# Shaping a minibinder against a mycobacterial DUF4145 protein

The surface this binder covers is mostly helical: a stretch of hydrophobic side chains, bordered by histidines and charged residues, with loops at its edges. It belongs to a DUF4145 domain-containing protein from Mycobacteriaceae.

The target, possibly one domain of the full protein: MTEESTRSKMPISYSELALLEPKAAVLLMFNHLEGLLKRSFKHQYPDERQPDNVAALTKKLVSKGVIDARLKGRLDDLRERRNRIAHDDPRVTHQEADHYFNSLGDALHELTHTSLYR

The starting minibinder, 64 residues long: MFEELLREFEEAFRRVEREGSGENTRRQAIRVFLQFLFQMALSGEYTPEELLRLIKVYKEYLDR

This is the structural model for those sequences.
């Protein structure tokens, strides 16, 4: 797929990145999920202290009744996988990165049905 | 600029609908959603309202 824009060079899609640089794809995907959740929390609860990381943020969302324990578990799994990759620097296959992409997509799908994005 | 992105997003779903069947169609729809969502995040300049509008289009497509 080719996307033409005002830029001289188009960025690689996450699917292409997962093929060429699977470890980088996982790290980048999670970083964007984290940023999205932080921005969404600040928008919904502007007077509350912003949690410093996704773990604290998802714990807060459970206490507010916004997400349930199952969705928190899915988000924790994604975070823990990213942390293991960043800390231990293991090999990551294309298939593992593709699975991560799909798991993240499923979690985002569930998030869109919560009061955070209603 | 966001309105153009949103229009392209809607068109991408129409293409998936025309060309997809069964499980492949659903997987392709999720791929389209993630590609556009993270394309927005890569830009670094989107409002929470714009994010919610993108999500609403996605939900309307898949909740049908």
């Amino acid at each position: 797929m080719t996307e033409e824009s005002t830029r001289s060079k188009m960025p690689i899609s996450y699917s292409e990145l997962a093929l060429l640089e699977p470890k980088a794809a996982v790290l980048l995907m999670f970083n964007h999920l984290e940023g999205l959740l932080k921005r969404s929390f600040k928008h919904q609860y502007p007077d509350e202290r912003q949690p410093d990381n996704v773990a604290a943020l998802t714990k807060k969302l459970v206490s507010k009744g916004v997400i349930d324990a199952r969705l928190k578990g899915r988000l924790d799994d994604l975070r823990e996988r990213r942390n293991r990759i960043a800390h231990d620097d293991p090999r990551v296959t294309h298939q593992e990165a593709d699975h991560y992409f799909n798991s993240l997509g499923d979690a985002l799908h569930e998030l869109t049905h919560t009061s955070l994005y209603r | 600029m966001f309105e153009e992105l949103l229009r392209e997003f809607e068109e991408a779903f129409r293409r998936v609908e025309r060309e997809g069947s069964g499980e492949n169609t659903r997987r392709q729809a999720i791929r389209v959603f993630l590609q556009f969502l993270f394309q927005m995040a890569l830009s670094g300049e989107y409002t929470p309202e714009e994010l919610l509008r993108l999500i609403k289009v996605y939900k309307e497509y898949l909740d049908r």

All structures and outcomes here are computed rather than measured, so the effects are plausible but unverified.

## 1. I55L

As long as I55L is included, the binder is predicted to underperform the starting design. Ile55, on the binder's third helix, rests against target Thr112 and Tyr117. The leucine variant cannot be placed reliably, so a preference for isoleucine's branching is only an inference. Ile55 stays.

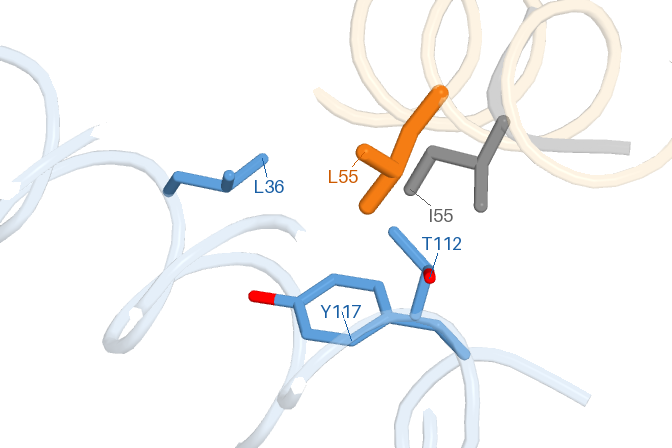
I55L beside target Leu36, Thr112 and Tyr117, with the old side chain gray, the new one orange and target residues blue. Each close-up shows one of several predicted models, with close polar atoms joined by dashes; some don't hold up in repeat predictions, and the text doesn't count them.

## 2. F33V and K59H

Swap in F33V and K59H and predicted binding ends up weaker. Phe33, on the binder's second helix, covers target Leu108 and Thr112, while Lys59, on the third, hydrogen-bonds to the Thr112 backbone. Shorter side chains might not reach, but no dependable complex emerges and neither swap can be blamed alone. Both are dropped.

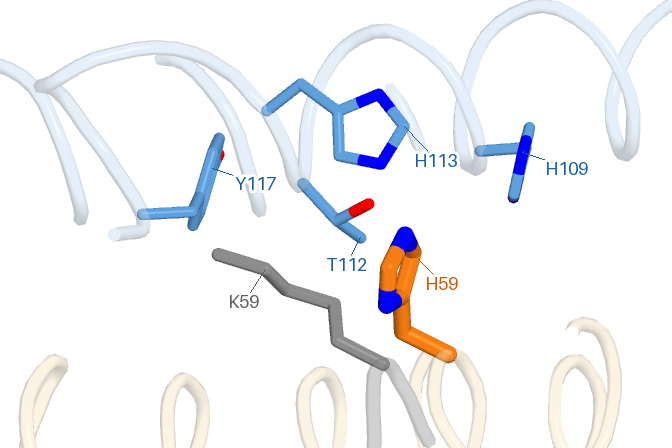
K59H near target His109, Thr112, His113 and Tyr117.

## 3. P48V

Following P48V, the binder is expected to hold the target more tightly. Early in helix 3, proline touches target His43; valine also reaches Arg39. The backbone of binder Tyr46 gains a hydrogen bond to that arginine, and binder Arg31 gains one to target Asn102. Removing the rigid ring may let the helix and neighboring loop settle. The swap is kept.

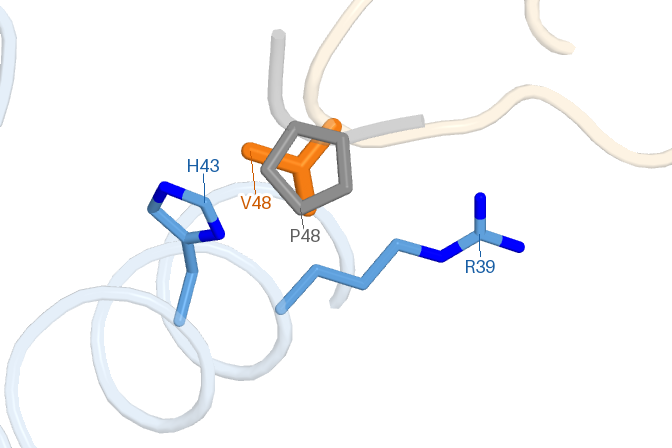
P48V with target Arg39 and His43.

## 4. L34T

On this prediction, L34T would make binding much stronger. Leu34, in helix 2, meets target Phe101, Leu104, Gly105 and Leu108, and threonine retains all but Leu104. That loss hardly explains the gain. Glycine leaves a flat spot on a helix, however, and a smaller residue opposite may allow a closer fit. Thr34 is carried forward.

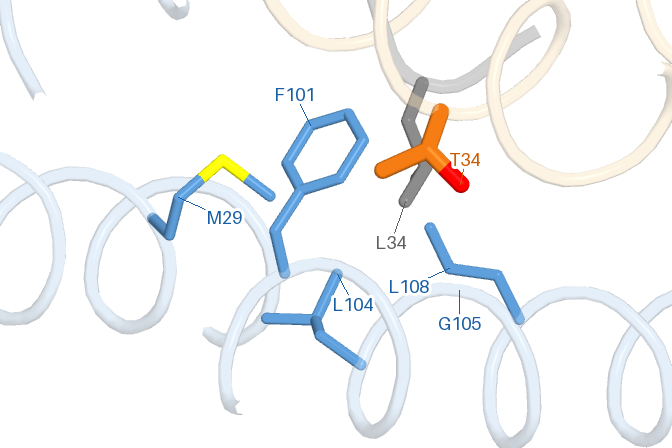
L34T among target Phe101, Leu104, Gly105 and Leu108.

## 5. F38L

Under F38L, predicted affinity goes up. The phenylalanine on helix 2 contacts target Tyr14, Leu28, Met29 and His32. Leucine keeps Tyr14 and His32 and trades the others for Leu33, Leu36 and Leu108, suggesting that it nests better than a broad ring. Binder Arg31 and Gln35 also gain hydrogen bonds to target Ser15 and the Ile12 backbone, respectively. Despite some packing lost elsewhere, this becomes the best design so far.

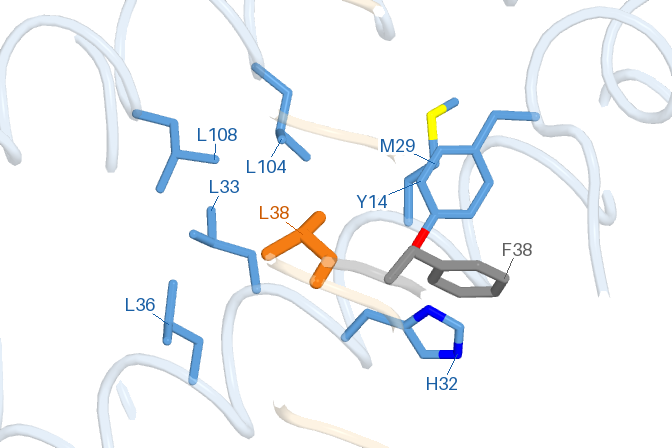
F38L, with the old binder laid onto the new pose, near target Tyr14, Met29, His32, Leu33, Leu36 and Leu108.

## 6. L37M and L42G

With L37M and L42G included, the binder is predicted to outbind the best design so far. Both sit in helix 2. Methionine keeps leucine's contact with target Leu36 but gives up Leu108, and glycine only grazes target His32, where Leu42 rested. Binder Leu38 exchanges target Leu33 and Leu36 for Met29, and its backbone hydrogen-bonds to Tyr14. The helix may be reseating, though the swaps' contributions cannot be separated. Both are kept.

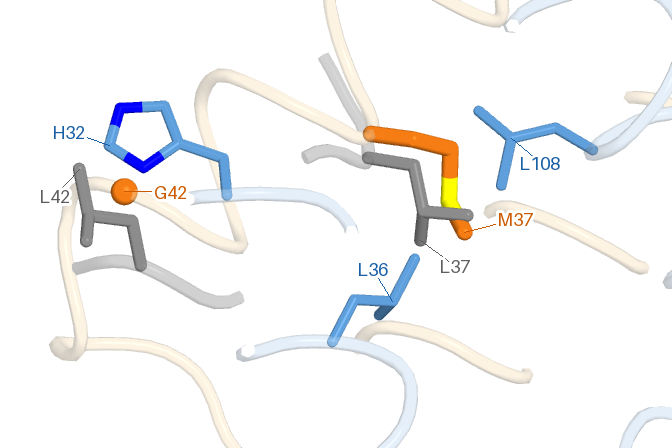
L37M and L42G with target His32, Leu36 and Leu108.

## 7. L51I

Swap in L51I and the modelled variant binds much like the best design so far. Either isomer reaches from helix 3 to target Leu36, so this contact seems indifferent to branching. Leu51 remains.

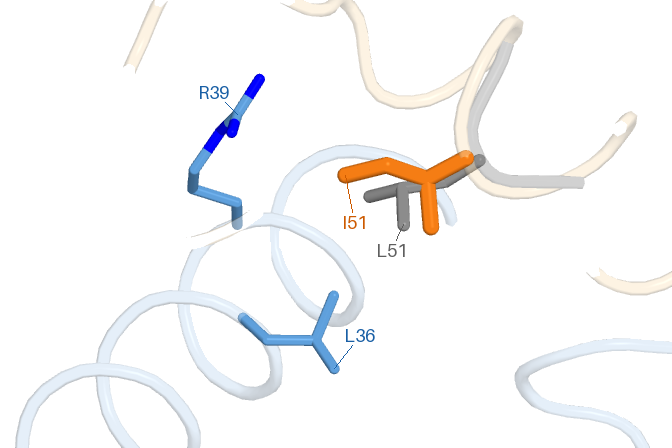
L51I beside target Leu36 and Arg39.

## 8. R27V

Following R27V, the binder is expected to bind about as tightly as before. Arg27, in helix 2, lies against target Asn102 and forms a salt bridge with Asp106; valine makes no lasting contact. The bridge appears dispensable, perhaps because water competes for both charges. The swap is not adopted.

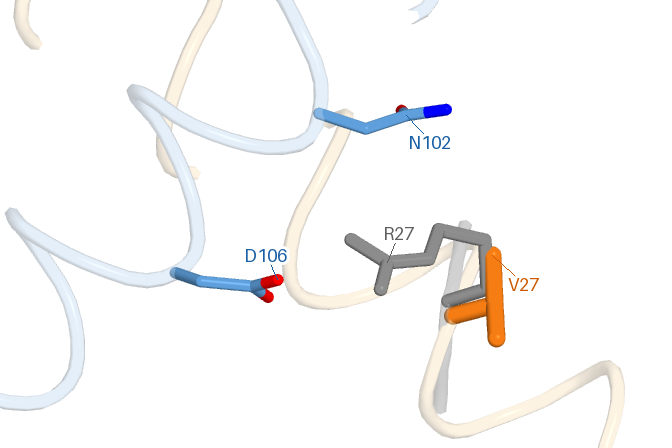
R27V opposite target Asn102 and Asp106.

## 9. R26H and I30K

On this prediction, R26H with I30K would make binding little different. In helix 2, His26 loses the arginine's hydrogen bond to target His109. Lys30 keeps isoleucine's contact with target Gly105, adds His109 and pairs with Asp106, while binder Arg27 loses its own bridge to that aspartate. Gains and losses may cancel, and neither swap is kept.

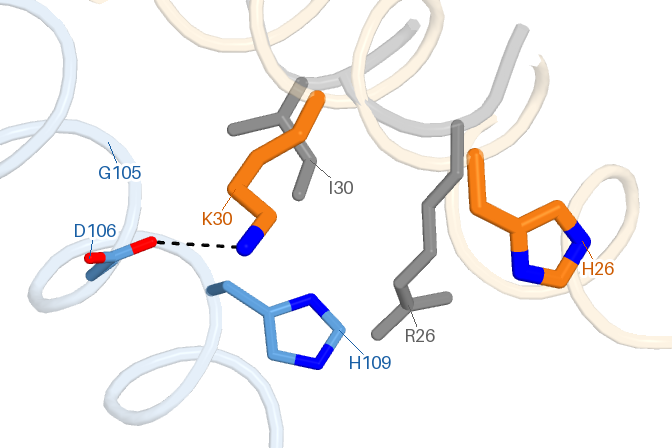
R26H and I30K with target Gly105, Asp106 and His109.

## 10. F33Y

Under F33Y, computed affinity holds steady. Tyrosine covers target Leu108 and Thr112 as phenylalanine does, so the ring presumably does the work and the hydroxyl is merely tolerated. Phe33 stays.

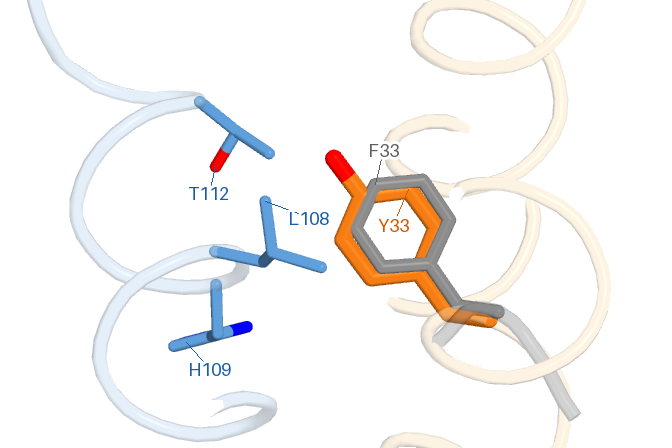
F33Y near target Leu108, His109 and Thr112.

## 11. T34S and Q39F

With T34S and Q39F included, predicted binding tracks the best design so far closely. Serine retains target Phe101 but, lacking threonine's methyl, loses Gly105 and Leu108. Further along helix 2, Phe39 keeps glutamine's contact with target Pro11 and adds Met10. The swaps could be individually harmless or could offset each other. Neither goes forward.

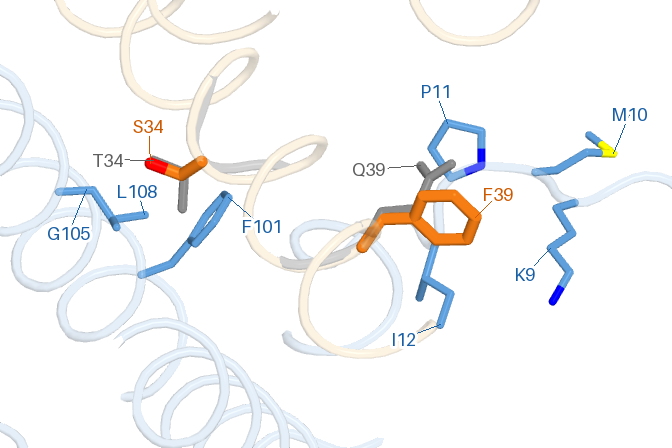
T34S and Q39F with target Met10, Pro11, Phe101, Gly105 and Leu108.

## 12. A41E

Swap in A41E and predicted binding ends up about the same. Ala41, on helix 2, touches target His32; glutamate adds Gly35, Leu36 and a salt bridge to Arg39. The cost of stripping water from the carboxylate may consume the benefit. Alanine is retained.

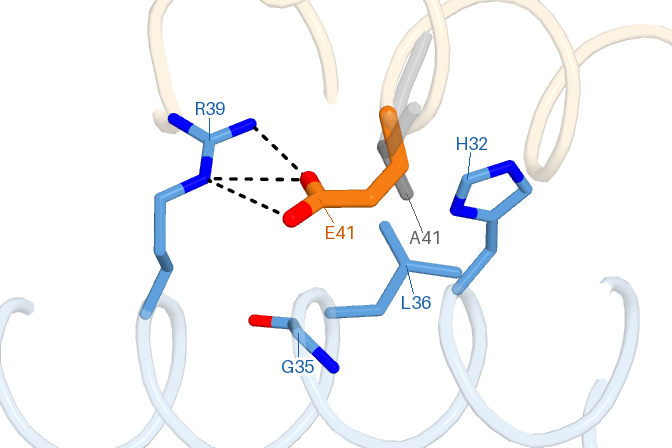
A41E beside target His32, Gly35, Leu36 and Arg39.

## 13. F33Y and T34I

Following F33Y and T34I, the binder is expected to bind far less tightly. Tyr33 keeps the ring's contacts and adds a hydrogen bond to target Thr112. Ile34 touches target Phe101 and Gly105 but loses Leu108, and binder Leu51 parts from target Leu36. Since F33Y alone is neutral, suspicion falls on T34I or the combination. Isoleucine, like the original leucine, may be too bulky opposite Gly105. Both swaps are dropped.

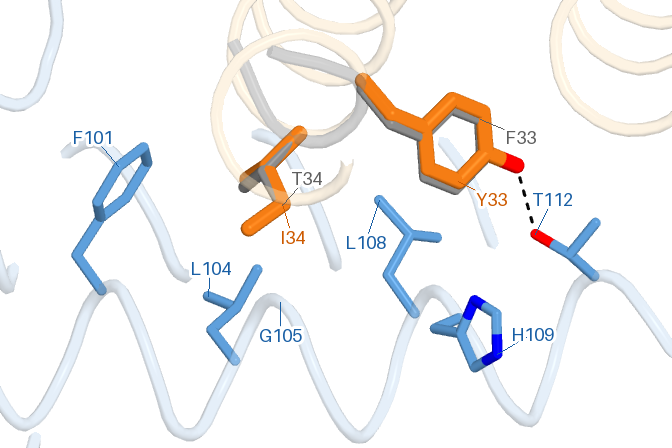
F33Y and T34I facing target Phe101, Gly105, Leu108 and Thr112.

## 14. Q39A

On this prediction, Q39A would leave binding essentially unchanged. Glutamine's contact with target Pro11 disappears, while the alanine backbone hydrogen-bonds to target Tyr14. A long side chain seems optional here. Gln39 stays.

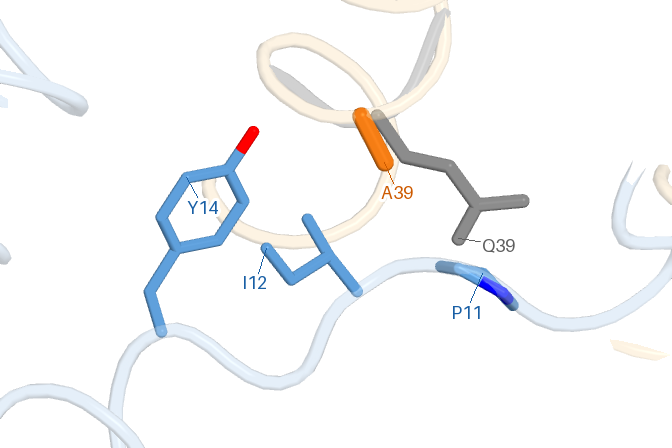
Q39A with target Pro11, Ile12 and Tyr14.

## 15. L38N

Under L38N, predicted affinity falls sharply. Leu38 sits among target Tyr14, Met29, His32, Phe101 and Leu104, whereas the asparagine variant has no trustworthy placement. An amide of similar size would probably shed water without finding enough hydrogen-bond partners in this largely hydrophobic pocket. Leucine remains.

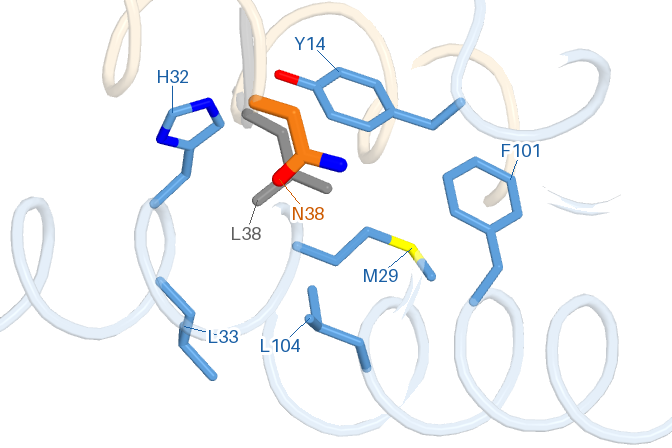
L38N, laid onto the earlier design's pose, among target Tyr14, Met29, His32, Phe101 and Leu104.

## 16. K59Q

With K59Q included, the binder is predicted to stay level with the best design so far. Glutamine loses lysine's packing against target Thr112 but preserves the hydrogen bond to its backbone, suggesting that a donor suffices without the charge. The swap is not kept.

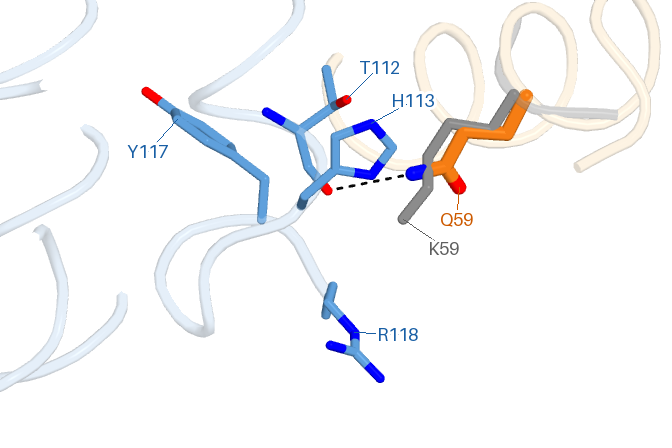
K59Q near target Thr112, His113, Tyr117 and Arg118.

## What this target wants

The best design overall is variant 6, which carries L34T, L37M, F38L, L42G and P48V. Its interface is modelled with confidence, and it is predicted to bind far better than the start.

Its sequence: MFEELLREFEEAFRRVEREGSGENTRRQAIRVFTQFMLQMAGSGEYTVEELLRLIKVYKEYLDR

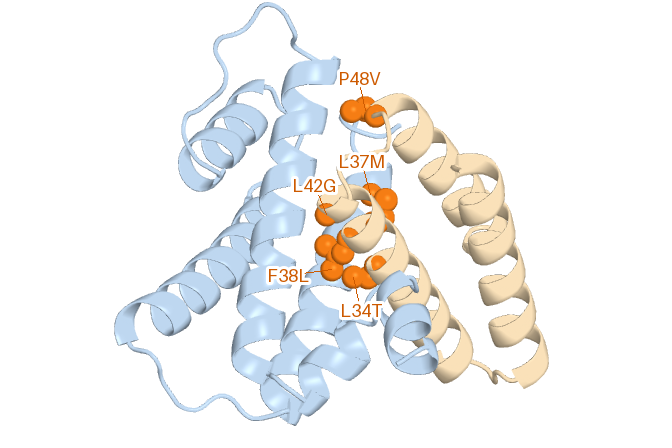
The final complex, with the target pale blue, the binder pale orange and side chains that differ from the start as orange spheres.

The predictions favor a close-fitting binder helix 2, with positions 34 and 38 mattering most. At 34, opposite target Gly105, they favor a small residue such as threonine, with serine tolerated alongside Q39F. At 38, they favor leucine in the pocket around target Tyr14, Met29 and Phe101. Met37 and Gly42 help as a pair, and either phenylalanine or tyrosine serves at 33.

On binder helix 3, they favor valine at 48 against target Arg39 and His43, leucine or isoleucine at 51, isoleucine at 55, and probably a long hydrogen-bond donor at 59.

They argue against bulk at 34, asparagine or phenylalanine at 38, leucine at 55, and F33V combined with K59H. Adding or removing peripheral salt bridges changes predicted binding little, so fit at the center appears to count for more than charge at the rim.